Scientist: The target is a DUF4367 domain-containing protein, with this sequence: MKKLIATIFILLLTACSGNSPVEELKQDFPKIKEVAESLPQNVREKLAAPTELPFEPKYVSLNYAGNPPEEPKGDIVHTDFTYSDDKGVNLQVITFHKKKTSFSDNNKQFDTVELKNGIKALIEIDSEEIKQIRWKKDGLYYSILLAKSPESEEKYTIKELVKIANSMEYVNK

The starting minibinder is: MRFFDHTTTRVVRRSELDEAVRAIAEEYGDAELVSSFRIDDDSVLNVFLSREGLFNRLLVLPD

The predicted pose of the binder on its target:
């Protein structure tokens, strides 16, 4: 008998505010707002986060890195939203703020999957514990990594990553 | 189960790379390099996954 993976997508909505899911992210997690506001305007304008997740996050962070290290007003290379639960699931949504991003191993061939609007994403990893896709949209590169601990009974597929990718919205739109 | 502090990526120069990788291995033991991204030909983002399912990131800048 084939087990159907019953992954429930959780809309990041609050019924009480009427704000968009990304605005509620900043209100519910003040540290995220603080980090976002510390970044240069050209980086802030391109911060993007999913509005749908295949699990209920317990911890959410916005991270950045660039040159020089630990300088939020520096030359920012990437930002990411990282989501985790208390069951061993971790999701990392990376935005690259540079024009070119490639794999270090340029000889490897990857399968593809289609996102909305005809965008093709590369399937970089599709193992039991780790899923990863990468795509380009609006001149920027993105990556989604989802990892689960071996003890987690949750099953995730590339289809869940496609849904996450298709739900992306700019945080400061 | 342990949750990772998500505040920063570890950032190093290419000359510091071997020491940084060793520090990750010492701190996390079973951390495995799962993904690498070459950025504008000069920088590399490395993503490691610990046994506990936590991501660690290492941004390698040019010297």
């Amino acid at each position: 008998m084939k087990k159907l993976i019953a992954t429930i997508f959780i809309l990041l909505l609050t019924a009480c505010s009427g704000n968009s899911p990304v605005e509620e992210l900043k209100q519910d997690f003040p540290k995220i707002k603080e980090v976002a506001e510390s970044l240069p305007q050209n980086v802030r304008e391109k911060l993007a986060a999913p509005t749908e997740l295949p699990f209920e996050p317990k911890y959410v962070s916005l991270n950045y890195a660039g040159n020089p290290p630990e300088e939020p007003k520096g030359d920012i290379v990437h930002t990411d939203f990282t989501y985790s639960d208390d069951k061993g699931v971790n999701l990392q949504v990376i935005t690259f703020h540079k024009k070119k991003t490639s794999f270090s191993d340029n000889n490897k061939q990857f399968d593809t999957v289609e996102l909305k609007n005809g965008i093709k994403a590369l399937i970089e990893i599709d193992s039991e514990e780790i899923k990863q896709i990468r795509w380009k949209k609006d001149g920027l590169y993105y990556s989604i990594l989802l990892a689960k601990s071996p003890e987690s009974e949750e099953k995730y597929t590339i289809k869940e990553l496609v849904k996450i990718a298709n739900s992306m919205e700019y945080v400061n739109k | 189960m342990r949750f990772f502090d998500h505040t920063t990526t570890r950032v190093v120069r290419r000359s510091e790379l071997d020491e940084a990788v060793r520090a990750i291995a010492e701190e996390y033991g079973d951390a495995e390099l799962v993904s690498s991204f070459r950025i504008d030909d000069d920088s590399v983002l490395n993503v490691f996954l610990s046994r506990e399912g936590l991501f660690n990131r290492l941004l390698v800048l040019p010297d």

All structures and outcomes here are computed predictions, untested by experiment. What does Asp40Asn + Leu45Phe + Phe55Trp do to the binder?

Colleague: Predicted affinity falls sharply. In the starting design, binder Asp40 hydrogen-bonds to the backbone of target Lys100, Leu45 rests on target His78 and Phe96, and Phe55 lies against target Asn90, Gln92, Leu145 and Ala147. The mutant cannot be placed reliably. The two larger strand residues may crowd the interface, but no single edit can be blamed. The starting design remains the template for further edits.

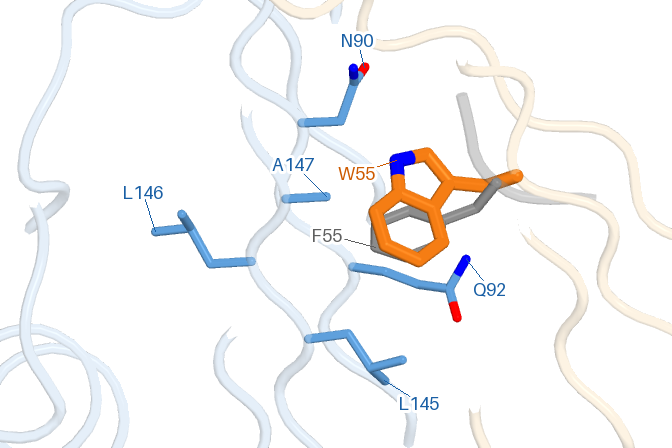
Phe55Trp overlaid on the starting pose, with the old side chain gray, the new one orange, and target residues including Asn90, Gln92 and Leu145 blue. Dashes in these pictures mark polar contacts in a single prediction; a bond that most other predictions lack is treated as absent in the text.

Scientist: What about Val11Thr + Val34Ile?

Colleague: That pair is expected to enhance affinity and becomes the template. On the binder's second strand, Val34 only grazes target Ile125 and Ile130, whereas isoleucine settles against target Ile130 and Leu145. Its extra carbon plausibly fills this hydrophobic patch better. However, binder position 11 also loses contact with target Pro69, and the pose shifts, bringing binder Thr9 to target Gly66 and Pro69, so the credit may be shared.

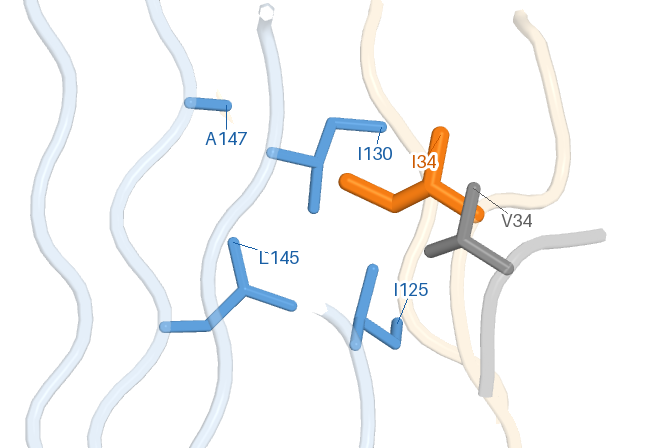
Val34Ile beside target Ile125, Ile130 and Leu145.

Scientist: How does Thr8Val + Phe37Tyr + Leu58Met compare?

Colleague: It underperforms the template in silico. Binder Tyr37 stays against target Phe96 and adds hydrogen bonds to target Gln132 and Ser143. Meanwhile, binder Val8 has no stable partner, and binder positions 9 and 58 both lose contact with target Gly66. Those losses may outweigh the new bonds, which must also repay the cost of stripping water from a hydroxyl.

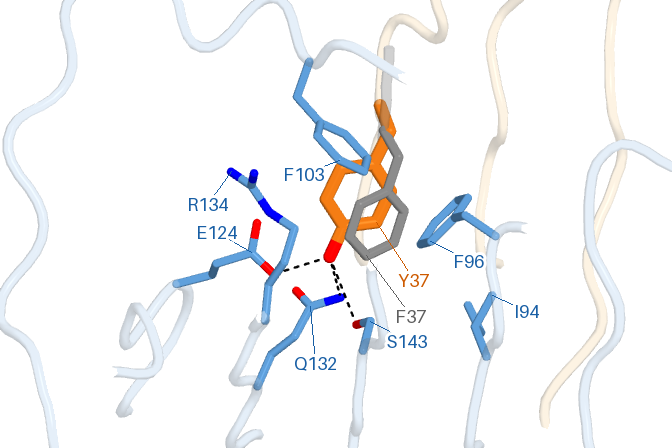
Phe37Tyr among target Phe96, Phe103, Gln132 and Ser143.

Scientist: And Arg38Lys + Gly53Ile?

Colleague: This mutant is predicted to be strongly deleterious. Both original residues only brush the target. Binder Lys38 now pairs its backbone with target Ser102, and Ile53 bonds to target Asn90 and lies along target Ala147 to Ser149. These gains don't explain the result. The pose shifts, though, and binder Thr9 loses target Gly66 and Pro69. Glycine may allow a loop shape that other residues resist.

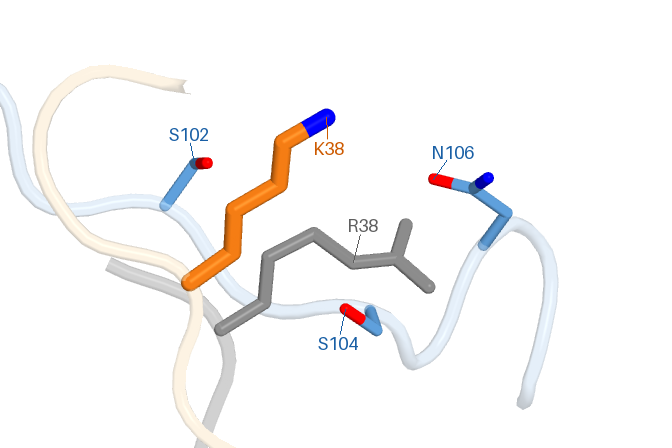
Arg38Lys near target Ser102, Ser104 and Asn106.

Scientist: What happens with Phe3Arg + Arg38Glu + Ser43Glu?

Colleague: Predicted affinity drops a long way. Binder Glu43, on the third strand, gains a salt bridge to target Lys98, and Glu38 meets target Ser104. But arginine at binder position 3 gives up the phenylalanine's contact with target Tyr59, and the pose moves, again detaching binder Thr9. A new salt bridge does not guarantee a better interface overall.

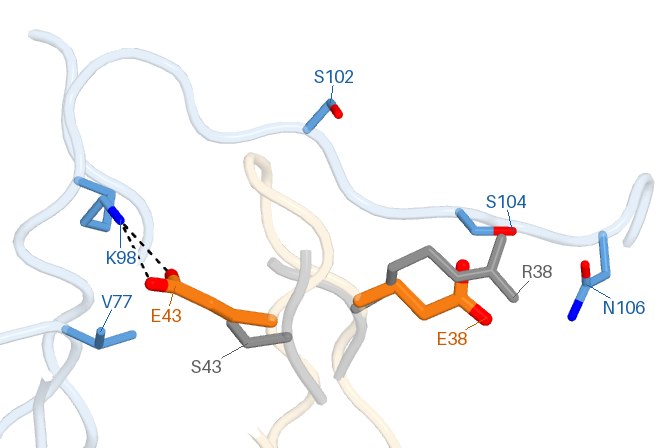
Arg38Glu and Ser43Glu with target Val77, Lys98 and Ser104.

Scientist: How does Asp40Glu + Gly53Ile fare?

Colleague: It is expected to reduce affinity greatly. In this template, binder Asp40 simply rests against target Lys98. Glutamate adds a salt bridge there and a backbone bond to target Lys100, while binder Ile53 finds no lasting contact. As the binder shifts, its Phe37 loses target Ser143 and its Thr9 loses target Gly66 and Pro69, so the cost may lie away from the edited loops.

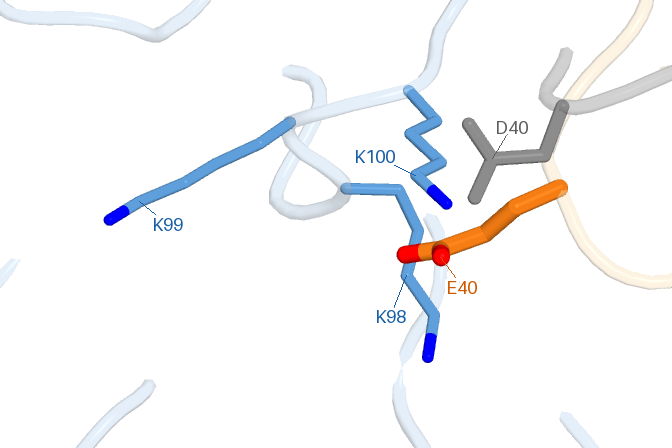
Asp40Glu beside target Lys98, Lys99 and Lys100.

Scientist: What does Phe4Tyr + Leu58Ile give?

Colleague: It underperforms badly in silico. Binder position 4 trades faint contacts with target Ser61 and Asn63 for one with target Lys31. On the binder's fourth strand, Leu58 covers target Ala65, Gly66 and Val77, whereas isoleucine misses Gly66. Leucine's shape may suit that surface better, although such small contact changes hardly account for so large a drop.

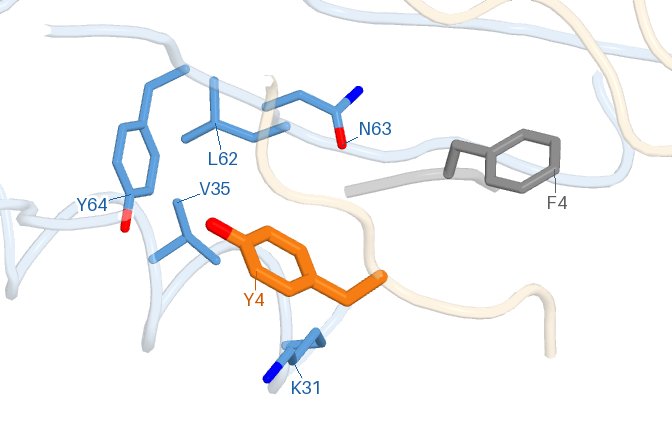
Phe4Tyr near target Lys31, Asn63 and Tyr64, with the old binder overlaid on the new pose.

Scientist: And Ser36Asn + Leu49Glu?

Colleague: Predicted affinity falls. Binder Ser36 only skims target Ser104, while Asn36 makes a backbone hydrogen bond to target Arg134. Binder position 49 is marginal either way, but glutamate brings a charge near the hydrophobic target Ile130, which may be unfavorable. In the shifted pose, binder Ile34 also loses its contact with that residue.

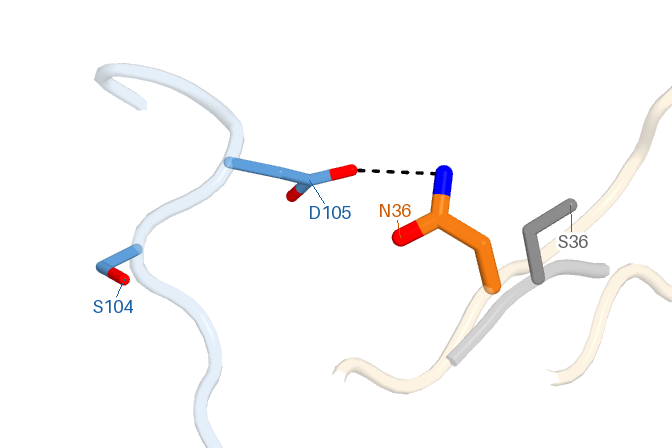
Ser36Asn next to target Ser104 and Asp105.

Scientist: What about Ser35Gln + Leu54Phe + Asn56Tyr?

Colleague: The combination is predicted to be deleterious. Binder Gln35 keeps the hydrogen bond to target Gln132, and Phe54 extends leucine's contacts to target Gln92 and Ala147. The apparent loss is at binder Asn56, on the fourth strand, which hydrogen-bonds to target His78, Asp80 and Gln92. Tyrosine lies against the first two without bonding, suggesting that this polar cluster prefers a compact amide to a ring.

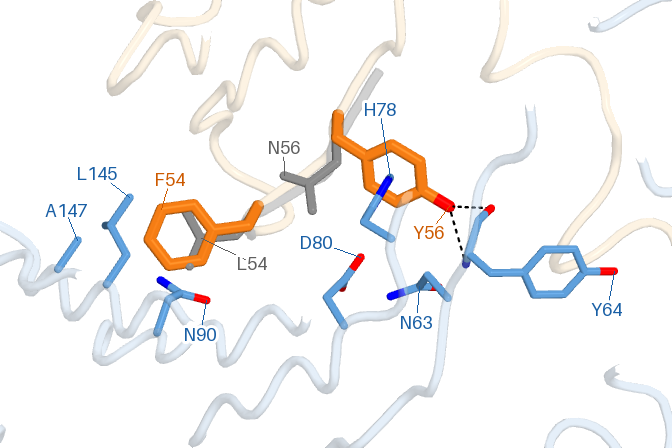
Leu54Phe and Asn56Tyr with target His78, Asp80, Asn90 and Leu145.

Scientist: How does Thr8Asn + Thr9Ser + Arg10Lys do?

Colleague: It outperforms the template in silico, and all three edits are carried forward. Binder Thr8 hardly reaches the target, but Asn8 hydrogen-bonds to the backbone of target Tyr64. Binder Ser9 preserves the bond to target Gly66 and the contact with target Pro69, which binder Lys10 now brushes. Binder Leu49 also settles onto target Ala147. Better anchoring to the target's backbone is a plausible cause, though no edit is tested alone.

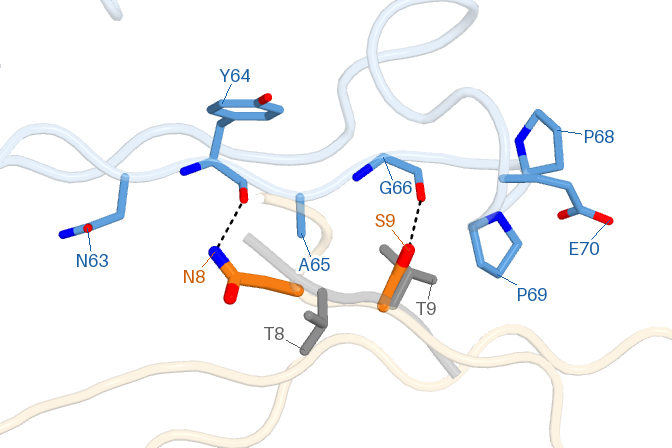
Thr8Asn and Thr9Ser along target Tyr64, Ala65, Gly66 and Pro69.

Scientist: On that template, what does Phe3Glu + Gly53Pro + Leu58Ala do?

Colleague: Predicted affinity falls steeply. Binder Ala58 loses leucine's contacts with target Ala65, Gly66 and Val77, presumably because a methyl group is too short. Binder Glu3 gains contacts around target Lys31, and Pro53 around target Asn90 and Ala147. Yet the altered pose detaches binder Ser9 and separates binder Ile34 from target Leu145, apparently a poor exchange.

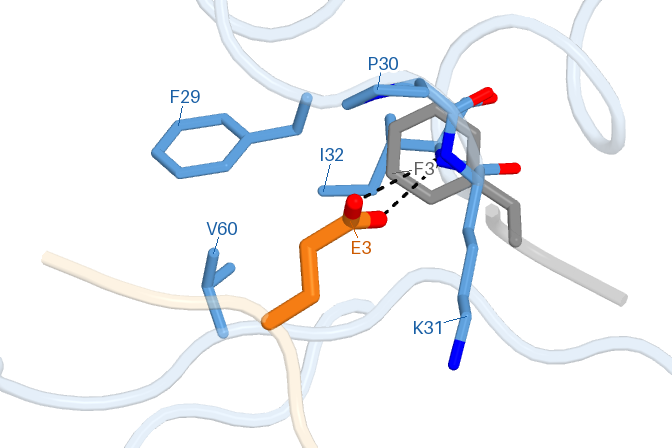
Phe3Glu near target Phe29, Lys31 and Ile32, with the old binder overlaid on the new pose.

Scientist: And Phe3Pro + Arg38Glu + Asp40Glu?

Colleague: These edits are expected to reduce affinity substantially. In the template, binder Arg38 and Asp40 pair backbone to backbone with target Ser102 and Lys100, and Asp40 forms a salt bridge with target Lys98. The glutamates lose both pairings and the bridge, though they still hydrogen-bond to target Ser104 and Lys100. Binder Pro3 has no stable contact. Disturbed alignment along this target strand may be the cost.

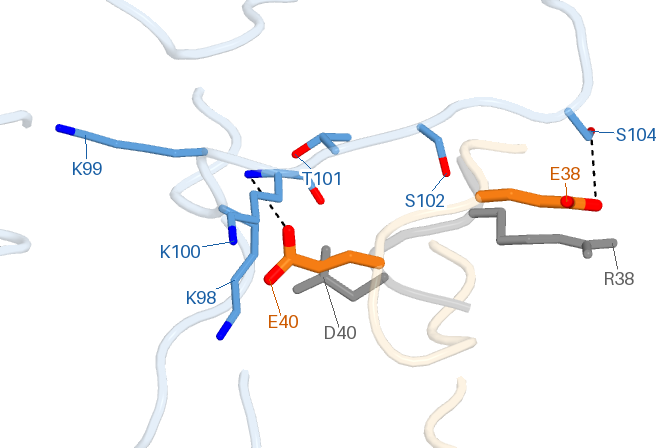
Arg38Glu and Asp40Glu with target Lys98, Lys100, Ser102 and Ser104.

Scientist: What comes of Lys10Met + Leu45Glu + Phe55Arg?

Colleague: The mutant underperforms by a wide margin in silico. Binder Leu45 lies against target His78 and Phe96, while glutamate bonds to the histidine and leaves the phenylalanine. Binder Arg55 sits on target Ile130 and Leu145, where Phe55 only skims target Gln92, and binder Met10 has no steady partner. The whole pose is different, possibly because two charges now face largely nonpolar surfaces.

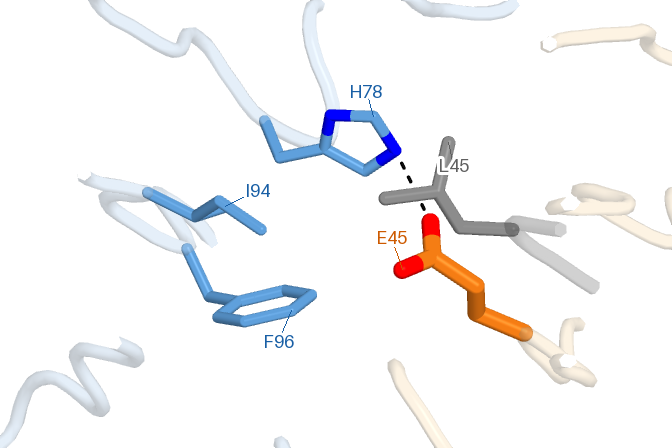
Leu45Glu beside target His78, Ile94 and Phe96.

Scientist: How about Asp40Glu + Asn56Val?

Colleague: Predicted affinity declines. Binder Glu40 keeps the backbone pairing with target Lys100 but lacks the salt bridge to target Lys98. Valine's side chain cannot hydrogen-bond, and binder position 56 loses its links to target His78, Asp80 and Gln92. That echoes the tyrosine mutant, although the second edit and a shifted pose leave the cause uncertain.

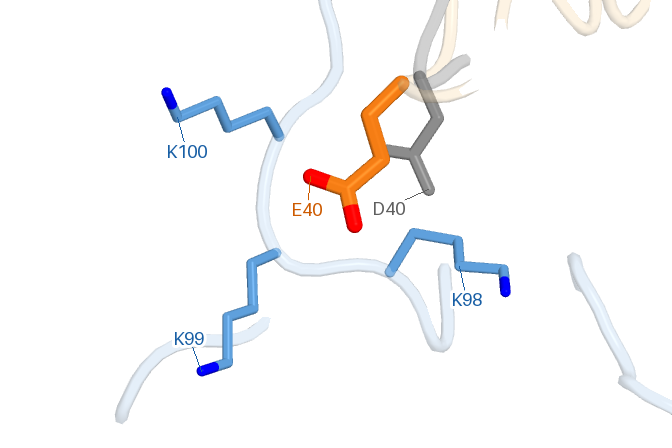
Asp40Glu with target Lys98, Lys99 and Lys100.

Scientist: What does Asn8Asp + Leu58Ala + Val60Pro do?

Colleague: It is predicted to be highly deleterious, and no dependable binding pose emerges. In the template, binder Asn8 bonds to target Tyr64, Leu58 covers target Ala65, Gly66 and Val77, and Val60 meets target Asn67 and Pro69. All three edits therefore affect one region. Alanine removes bulk and proline tends to disrupt strands, so the fourth strand's fit may be undermined.

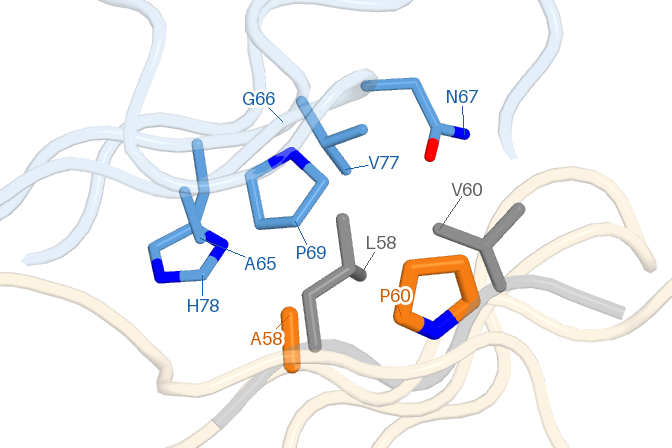
Leu58Ala and Val60Pro near target Ala65, Gly66, Asn67, Pro69 and Val77.

Scientist: And Asn8Ser + Arg38Asp?

Colleague: A large fall in affinity is predicted. Binder Ser8 loses asparagine's bond to target Tyr64, perhaps for lack of reach, and its neighbor Ser9 lets go of target Gly66 and Pro69 as the pose shifts. Binder Asp38 retains the backbone pairing with target Ser102 and also touches target Ser104, so preserving that pairing is not enough.

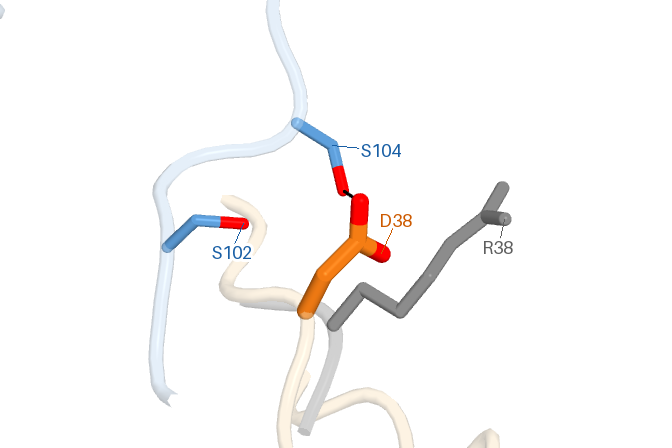
Arg38Asp beside target Ser102 and Ser104.

Scientist: What about Phe3Val + Asp40Glu?

Colleague: In silico, it greatly underperforms the template. Binder Phe3 only grazes target Glu34, whereas valine lodges against target Phe29, Lys31 and Ile32. Binder Glu40 stays near target Lys98 and Lys100 but loses the salt bridge and backbone pairing, and binder Ser9 detaches. Either the repositioned amino terminus or the longer acid could be drawing the binder out of alignment.

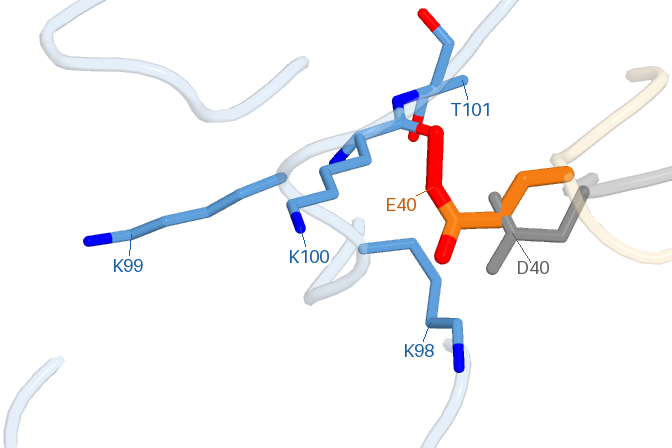
Asp40Glu near target Lys98, Lys100 and Thr101.

Scientist: Which design is best overall?

Colleague: The one carrying Thr8Asn + Thr9Ser + Arg10Lys + Val11Thr + Val34Ile. It far outperforms the starting design in silico, and its interface is predicted with confidence. Its sequence is: MRFFDHTNSKTVRRSELDEAVRAIAEEYGDAELISSFRIDDDSVLNVFLSREGLFNRLLVLPD

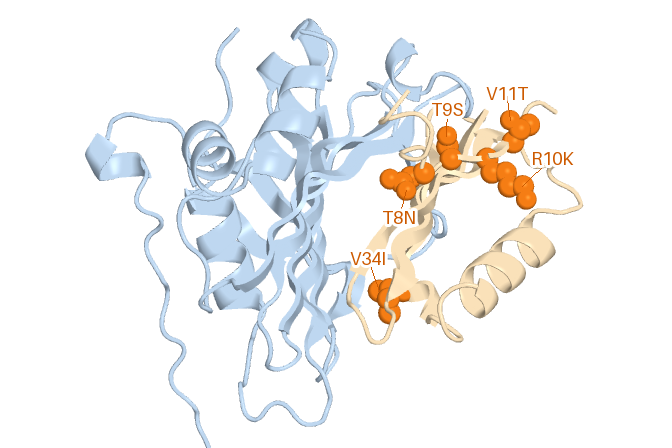
The final complex, with the target pale blue, the binder pale orange, and side chains that differ from the start as orange spheres.

Scientist: So what does this target want from a binder?

Colleague: The predictions favor hydrophobic strand residues held in place by compact polar ones. Binder Ile34 covers target Ile130 and Leu145, with binder Leu49 and Leu54 nearby. Binder Phe37, Ile39 and Leu45 surround target Phe96, while binder Leu58 and Val60 lie along the target's Ala65 to Pro69 stretch.

Among the polar contacts, binder Asn8 and Ser9 bond to the target's backbone, Ser35 to target Gln132, and Asn56 to target His78, Asp80 and Gln92. Binder Arg38 and Asp40 supply backbone pairing, with the short acid also bridging to target Lys98.

The predictions disfavor mutants that put charges at binder positions 45, 49 or 55, remove the amide at 56, reshape Leu58, or replace Phe3, Arg38, Asp40 or Gly53. Every mutant combines edits, so these individual preferences are inferences. More broadly, new contacts seldom help in the predictions when they come at the expense of the existing anchors.